# Mutational analysis of a minibinder against a GIY-YIG nuclease family protein

The target is a GIY-YIG nuclease family protein from the PVC group.

Target sequence: MGIRIGRWTFQGPYTSPDSLEDRPGVYAVLDSAASQYSLLDCGESATVKTRLEAHDRADCWARTARGRVVYAALYTPNLRAPDRREIEREIREQYSPPCGDR

Starting binder sequence: NSPEEEVKLIKLMREELKKFVKENGLKLSPKQFDDAMSALIELFSVYSKIYGFKDKDPGLLKLMKNPKFRKELLEAVKKIMQ

Predicted starting complex, target first:
């Protein structure tokens, strides 16, 4: 299953982090409402599943979503953290998600 | 490596990092721990190229006992905590 975000195809979306893997990657948190998806948050992690299970911005996702919060991941086994941050930056620049801009 | 092998190695790295952090009396937020995992993966990759590990799980366990590797990991973790 896949969803296009920016110029990448993420795996997902899923209704639970349980469907994700603890692999290095870029994660996307989406609002599923009115048969559409909008981006709530985006980030990078060495262990995507674990990161999403205990995320400090989970309250922002829940507060902001109009529908159900869903999750997607782009696994990047050959990228280091700076490269994952560049992907994150490009996606955040394109979509301006409401969570994570401090 | 297959996705299954990568997940298995990452799980072992996570368990070893938990032990390492506890042994050194460190407290990391979830975000800091995640950044420390990235540092461990990177450092392991560098040492694996130097030593030519064929089996990555035994290689990791050997490095976690190596004083130089441990010192470099501790320095990386302390920078993350700043």
């Amino acid at each position: 299953m896949g969803i296009r975000i920016g110029r990448w195809t993420f795996q997902g979306p899923y209704t639970s982090p349980d469907s994700l893997e603890d692999r290095p990657g870029v994660y996307a948190v989406l609002d599923s409402a009115a048969s559409q998806y909008s981006l709530l948050d985006c980030g990078e992690s060495a262990t995507v599943k674990t990161r999403l299970e205990a995320h400090d911005r989970a309250d922002c996702w829940a507060r902001t979503a109009r529908g159900r919060v869903v999750y997607a991941a782009l696994y990047t086994p050959n990228l280091r953290a700076p490269d994952r941050r560049e992907i994150e930056r490009e996606i955040r620049e394109q979509y301006s998600p409401p969570c994570g801009d401090r | 490596n297959s996705p299954e092998e990568e997940v298995k190695l990452i799980k072992l790295m996570r368990e070893e990092l938990k032990k390492f952090v506890k042994e050194n009396g460190l407290k990391l937020s979830p975000k800091q721990f995640d950044d420390a995992m990235s540092a461990l993966i990177e450092l392991f990759s560098v040492y694996s190229k130097i030593y030519g590990f064929k089996d990555k799980d035994p290689g990791l366990l050997k490095l976690m006992k190596n004083p130089k590797f441990r010192k470099e990991l501790l320095e990386a973790v302390k920078k993350i905590m700043q």

All structures and binding outcomes here are computed predictions, and none has been tested experimentally.

Candidate 1. Where p.Glu6Ile and p.Lys31Arg are made together, the binder's predicted affinity falls sharply. In the starting design, Glu6 in helix 1 forms a salt bridge with target Arg23, and Lys31 in helix 2 rests against target Arg51. The mutant cannot be placed reliably on the target. Isoleucine cannot keep the salt bridge, but either mutation could be responsible. The starting design remains the incumbent, the best so far.

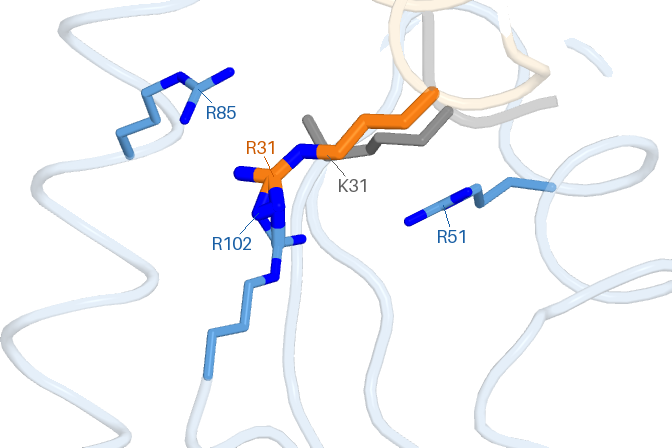
The p.Lys31Arg site with target Arg51, Arg85 and Arg102, showing the old side chain in gray, the new one in orange and target residues in blue. Dashes in these pictures mark polar contacts in a single prediction; the text follows the consensus of the predictions, so the two can differ.

Candidate 2. If p.Asp57Glu is engineered into the binder, the target is expected to find it a tighter partner. The mutation lengthens an acidic side chain in helix 3. Neither form touches the target consistently, so the contacts do not explain the gain. This candidate becomes the incumbent.

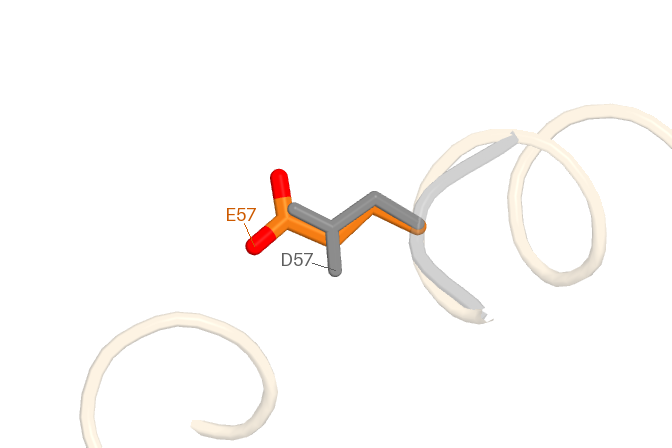
The p.Asp57Glu site, with no target residue near enough to draw.

Candidate 3. Here is what p.Lys31Tyr does to the binder: it greatly lowers predicted affinity. Lys31 lies against target Arg51 and near the similarly charged target Arg85. Tyrosine keeps the Arg51 contact and adds packing and a hydrogen bond with target Asp56. These additions may not make up for replacing a flexible, positive side chain with a rigid ring. Lys31 stays.

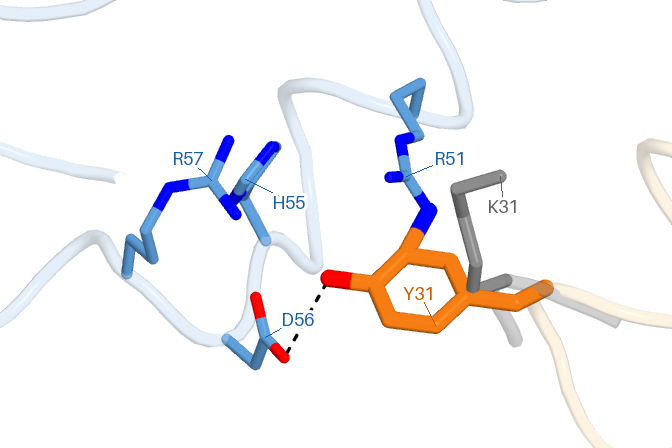
The p.Lys31Tyr site with target Arg51, His55, Asp56 and Arg57.

Candidate 4. Where p.Ile10Val is made, modelled affinity drops. Ile10 in helix 1 packs against Pro24 in a target loop, whereas the shorter valine only grazes target Asp22, Pro24, Ala46 and Thr47. Binder Glu6 picks up contact with Pro24, but this apparently does not replace the lost hydrophobic packing. The incumbent is unchanged.

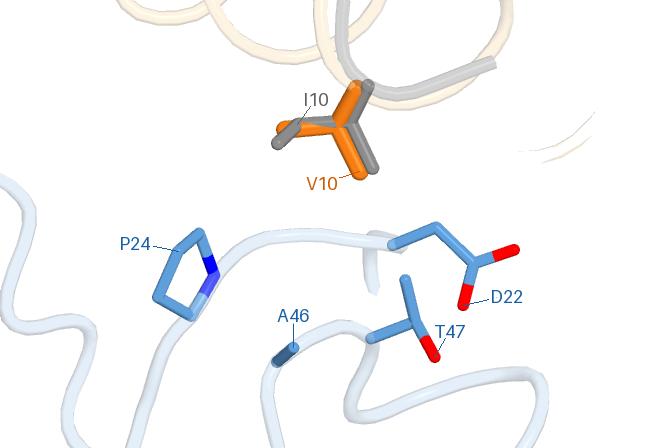
The p.Ile10Val site with target Asp22, Pro24, Ala46 and Thr47.

Candidate 5. If p.Ser38Thr is introduced, the target is predicted to find the binder a much looser partner. Ser38 in helix 2 hydrogen-bonds to target Arg84, and the mutant has no dependable bound arrangement. Threonine still offers a hydroxyl, which suggests that its extra methyl group fits poorly against the target or within the helix. Ser38 is retained.

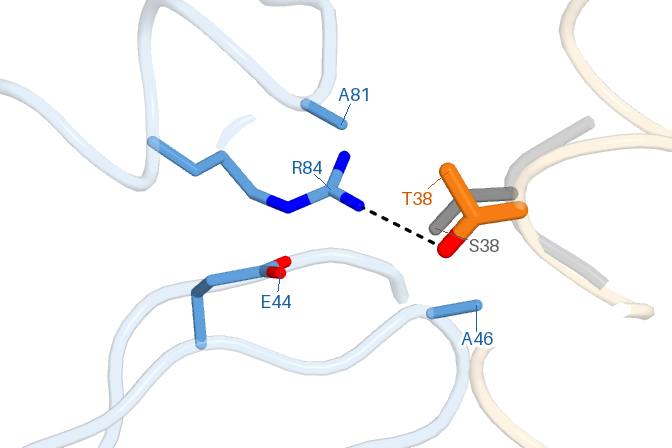
The p.Ser38Thr site with target Glu44, Ala46, Ala81 and Arg84.

Candidate 6. The effect of p.Pro58Lys is to leave computed affinity about the same. Neither proline nor lysine at this helix 3 position makes lasting contact with the target, consistent with a site that tolerates added charge and flexibility. The mutation is not carried forward.

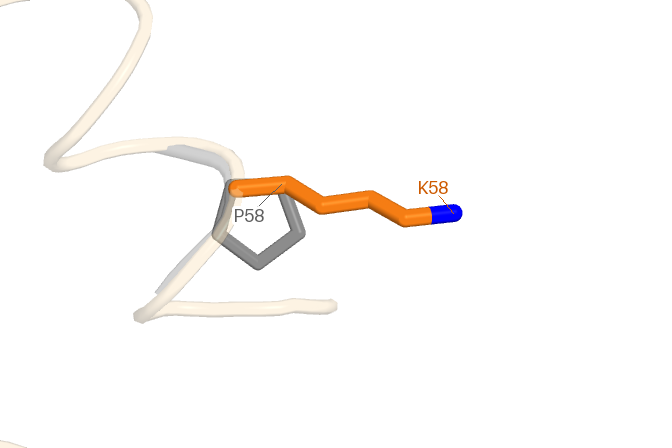
The p.Pro58Lys site, with no target residue within drawing range.

Candidate 7. Where p.Lys31Asp is made, predicted affinity falls steeply. Aspartate exchanges packing against target Arg51 for a salt bridge with it, and binder Asp34 no longer sits close to the negative target Glu44. Both changes look favorable, so the contacts do not account for the loss. Taken with the tyrosine result, this suggests that lysine's long, flexible chain matters more than pairing charges with Arg51. The incumbent stands.

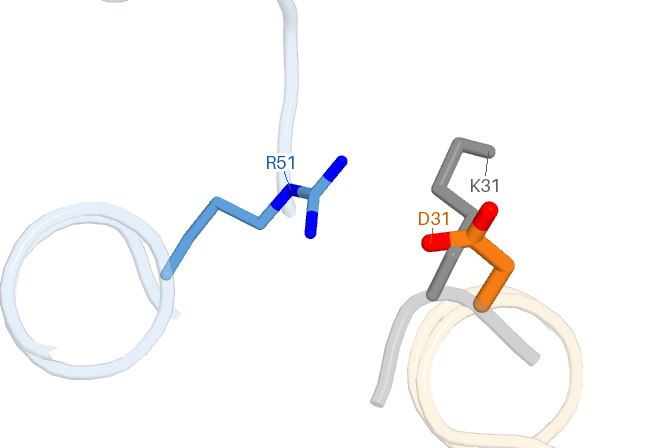
The p.Lys31Asp site with target Arg51.

Candidate 8. If p.Pro3Val and p.Glu42Asp are engineered in together, the target is expected to find an essentially unchanged partner. Valine in helix 1 packs against target Arg23, as proline does. In helix 2, aspartate keeps the contact that Glu42 makes with target Arg80 but loses its hydrogen bond to the backbone of target Ala81. That bond appears dispensable in this pairing, although the mutations could offset each other. Neither is kept.

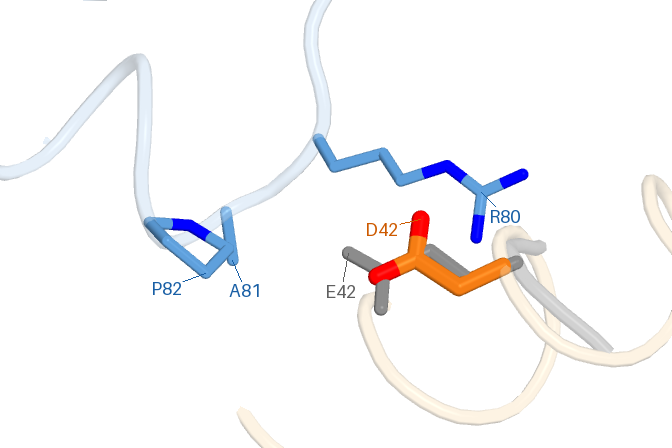
The p.Glu42Asp site with target Arg80, Ala81 and Pro82.

Candidate 9. Here is what p.Pro30Ser does: it leaves predicted affinity roughly level. Pro30 in helix 2 only brushes target Arg51, while serine forms a hydrogen bond with it. The bond brings no clear benefit, perhaps because water satisfies these polar groups equally well. Pro30 remains.

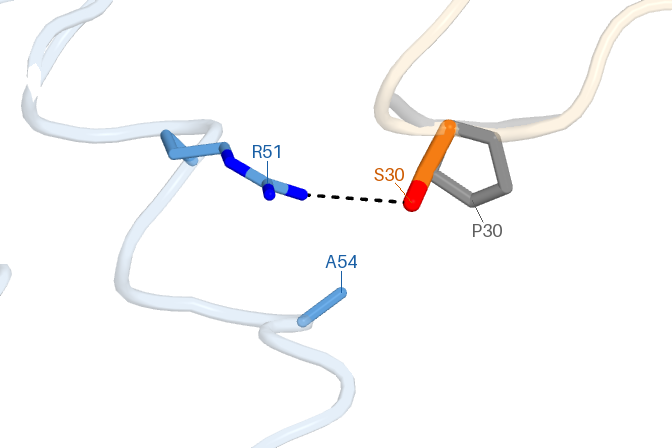
The p.Pro30Ser site with target Arg51 and Ala54.

Candidate 10. Where p.Pro30Val and p.Glu42Gln are combined, modelled affinity drops substantially. Valine, like proline, makes only slight contact with target Arg51. Glutamine still lies against target Arg80 but lacks both the negative charge and the hydrogen bond to the target Ala81 backbone. The aspartate in candidate 8 also lacks that bond, making charge a plausible factor, though a contribution from Val30 cannot be excluded. Both mutations are discarded.

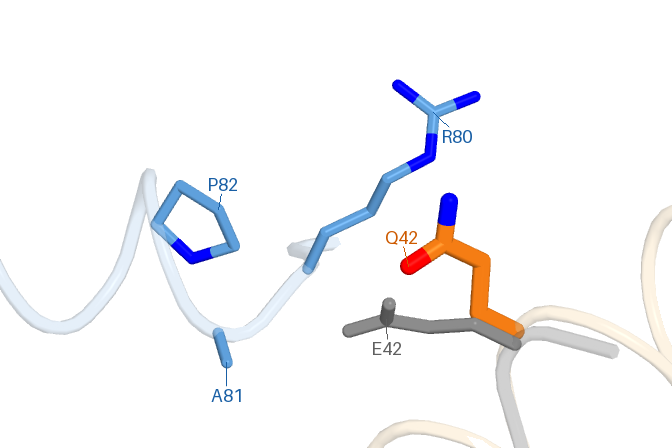
The p.Glu42Gln site with target Arg80, Ala81 and Pro82.

Candidate 11. If p.Glu42Ile is introduced, the target is predicted to find a far looser partner. Glu42 meets target Arg80 and the Ala81 backbone, whereas the isoleucine variant yields no trustworthy complex. A branched, nonpolar side chain can neither accept a hydrogen bond nor complement arginine's charge. The position 42 variants together suggest a preference for an acid, and Glu42 is retained.

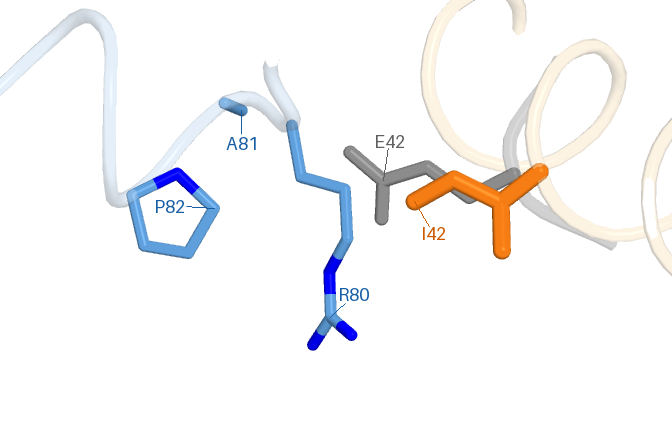
The p.Glu42Ile site with target Arg80, Ala81 and Pro82.

Candidate 12. Together, p.Ile10Val and p.Arg14Gln raise predicted affinity. Val10 again gives up firm packing on target Pro24. A turn further along helix 1, Arg14 scarcely reaches target Thr50, whereas glutamine hydrogen-bonds to it and packs against target Thr47. Binder Glu6 and Val7 gain contacts with target Pro24 and Glu21, respectively. Target Arg85 loses both its proximity to binder Lys31 and its salt bridge with binder Asp35.

Because p.Ile10Val alone is unfavorable in the same incumbent, the gain points to Gln14, whose neutral amide plausibly suits the threonines. Both mutations enter the new incumbent.

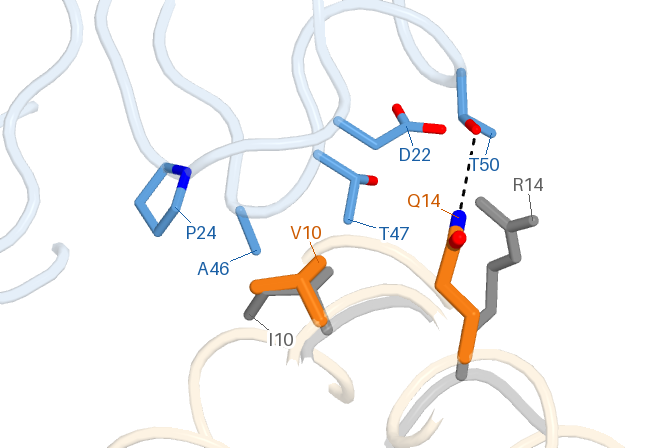
The p.Ile10Val and p.Arg14Gln sites with target Asp22, Pro24, Ala46, Thr47 and Thr50.

Candidate 13. Where p.Leu26Asp is made, computed affinity falls heavily. Leu26 sits in a binder loop and has no persistent target contact, yet the mutant cannot be docked with confidence. The interface offers no explanation, but a charge replacing a hydrophobic side chain may disturb the binder's own fold. Leu26 stays.

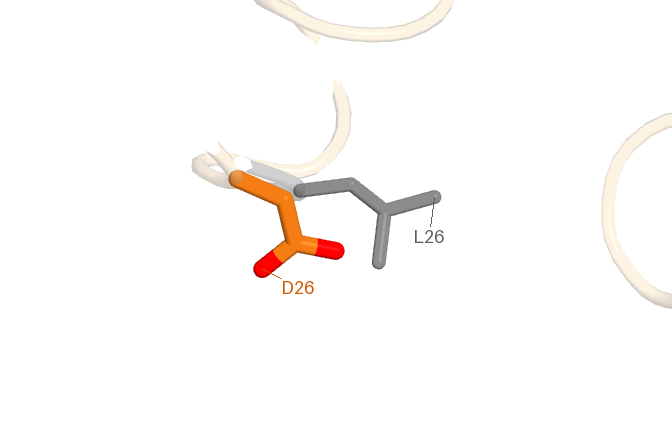
The p.Leu26Asp site, with no target residue close enough to show.

Candidate 14. If p.Ile41Val is engineered in, the target is expected to find a much weaker partner. Ile41 in helix 2 lightly touches target Pro24 and Ala46, while valine reaches only Ala46. Binder Asp34 gains packing on target Arg51 and moves away from target Glu44, but loses its hydrogen bonds to target Thr47 and the Ala46 backbone. Isoleucine's extra bulk may therefore seat helix 2 so that these bonds can form. The incumbent is unchanged.

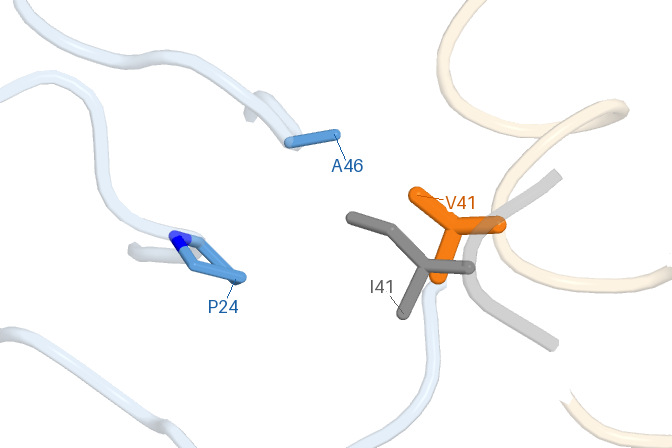
The p.Ile41Val site with target Pro24 and Ala46.

Candidate 15. Here is what p.Ser38Trp does: it cuts predicted affinity severely. The serine hydroxyl that bonds to target Arg84 gives way to a large aromatic ring, and no reliable binding geometry emerges. Since threonine has the same effect, the site probably has little room beyond serine, which is kept.

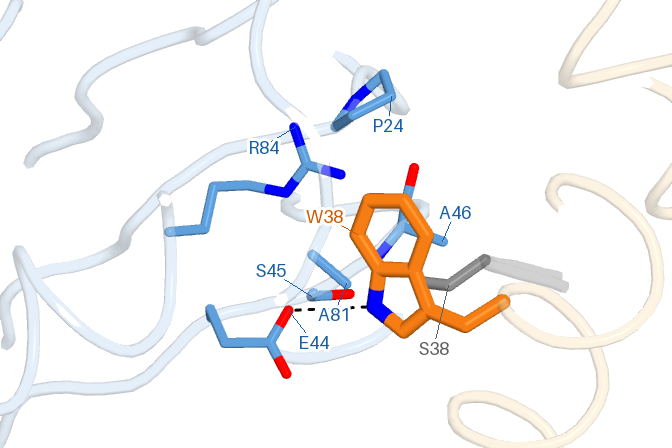
The p.Ser38Trp site with target Pro24, Glu44, Ser45, Ala46, Ala81 and Arg84.

Candidate 16. Where p.Ile50Lys is made, the binder's predicted affinity climbs. Neither side chain at this helix 2 position engages the target steadily. Binder Asp34 gains packing on target Arg51, but it also does so in candidate 14, so that contact alone does not explain the result. The effect may be indirect, through the binder's shape or surface polarity. This candidate becomes the incumbent.

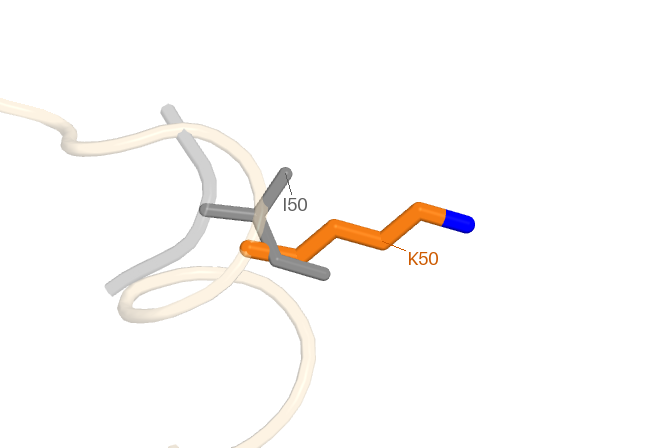
The p.Ile50Lys site, with no target residue near enough to appear.

Candidate 17. If the reversion p.Val10Ile is introduced, the target is expected to find a nearly unchanged partner. Isoleucine restores packing on target Pro24 in place of valine's glancing contacts. Its advantage in candidate 4 does not recur, possibly because Gln14 now helps hold helix 1. Val10 remains.

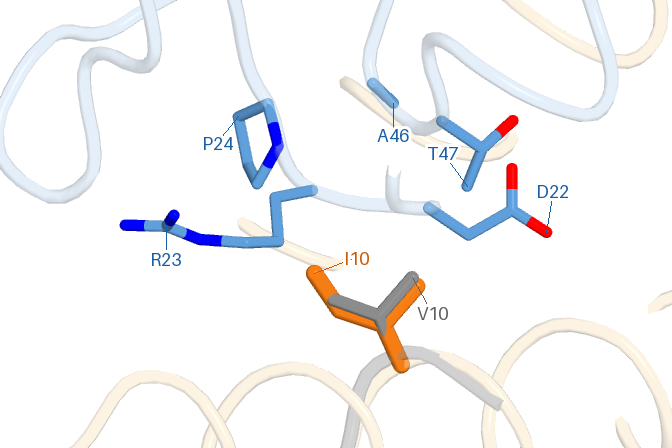
The p.Val10Ile site with target Asp22, Arg23, Pro24, Ala46 and Thr47.

Candidate 18. In combination, p.Lys31Arg and p.Ile41Val greatly lower modelled affinity. Arginine keeps lysine's packing on target Arg51 but brings positive charge close to target Arg51, Arg57 and Arg102. Val41 loses touch with target Pro24, and binder Asp34 again loses its hydrogen bonds to target Thr47 and the Ala46 backbone. Repulsion may contribute, but p.Ile41Val alone causes a large loss in an earlier incumbent, so arginine's share is unresolved. Neither mutation is kept.

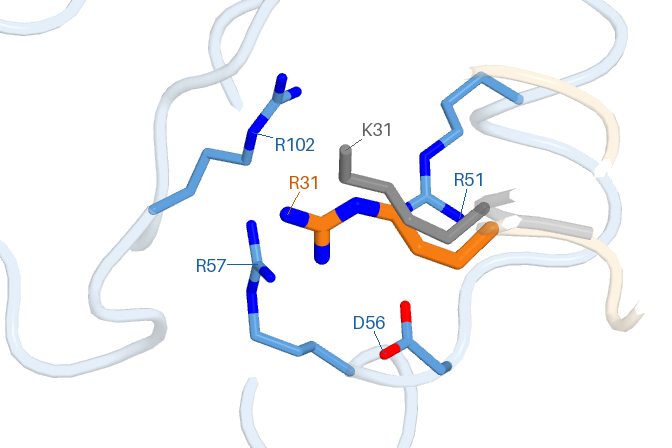
The p.Lys31Arg site with target Arg51, Asp56, Arg57 and Arg102.

The best design overall is candidate 16, which carries p.Ile10Val, p.Arg14Gln, p.Ile50Lys and p.Asp57Glu. Its interface is confidently modelled, and its predicted binding is far better than that of the starting design.

Final binder sequence: NSPEEEVKLVKLMQEELKKFVKENGLKLSPKQFDDAMSALIELFSVYSKKYGFKDKEPGLLKLMKNPKFRKELLEAVKKIMQ

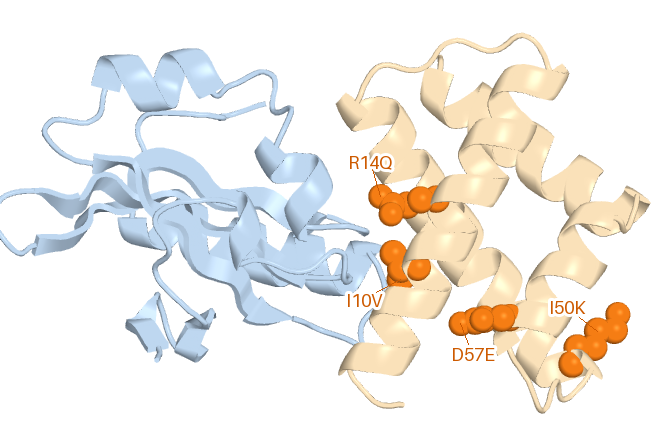
The final complex, with the target in pale blue, the binder in pale orange and side chains that differ from the start as orange spheres.

The predictions favor a binder that meets this target with two helices. In helix 1, Pro3, Glu6 and Val7 cover the target loop from Glu21 to Pro24, with Glu6 forming a salt bridge to Arg23. Binder position 14 favors glutamine over arginine against target Thr47 and Thr50. With glutamine present, as in the final design, position 10 accepts valine or isoleucine.

In helix 2, the predictions favor lysine at position 31 against target Arg51, a small serine at 38 bonding to target Arg84, isoleucine at 41 near target Pro24 and Ala46, and an acid at 42 beside target Arg80. Binder Asp34, itself never mutated, hydrogen-bonds to target Ser45, Thr47 and the Ala46 backbone, and these bonds appear worth preserving. Away from the target, Lys50 and Glu57 are favored for reasons the contacts do not reveal.

The predictions argue against enlarging binder position 38, shortening 41, making 42 nonpolar, placing tyrosine or aspartate at 31, or replacing Leu26 with an acid. They also caution against pursuing new bonds to target Arg51 for their own sake, since neither a salt bridge from position 31 nor a hydrogen bond from position 30 improves predicted affinity.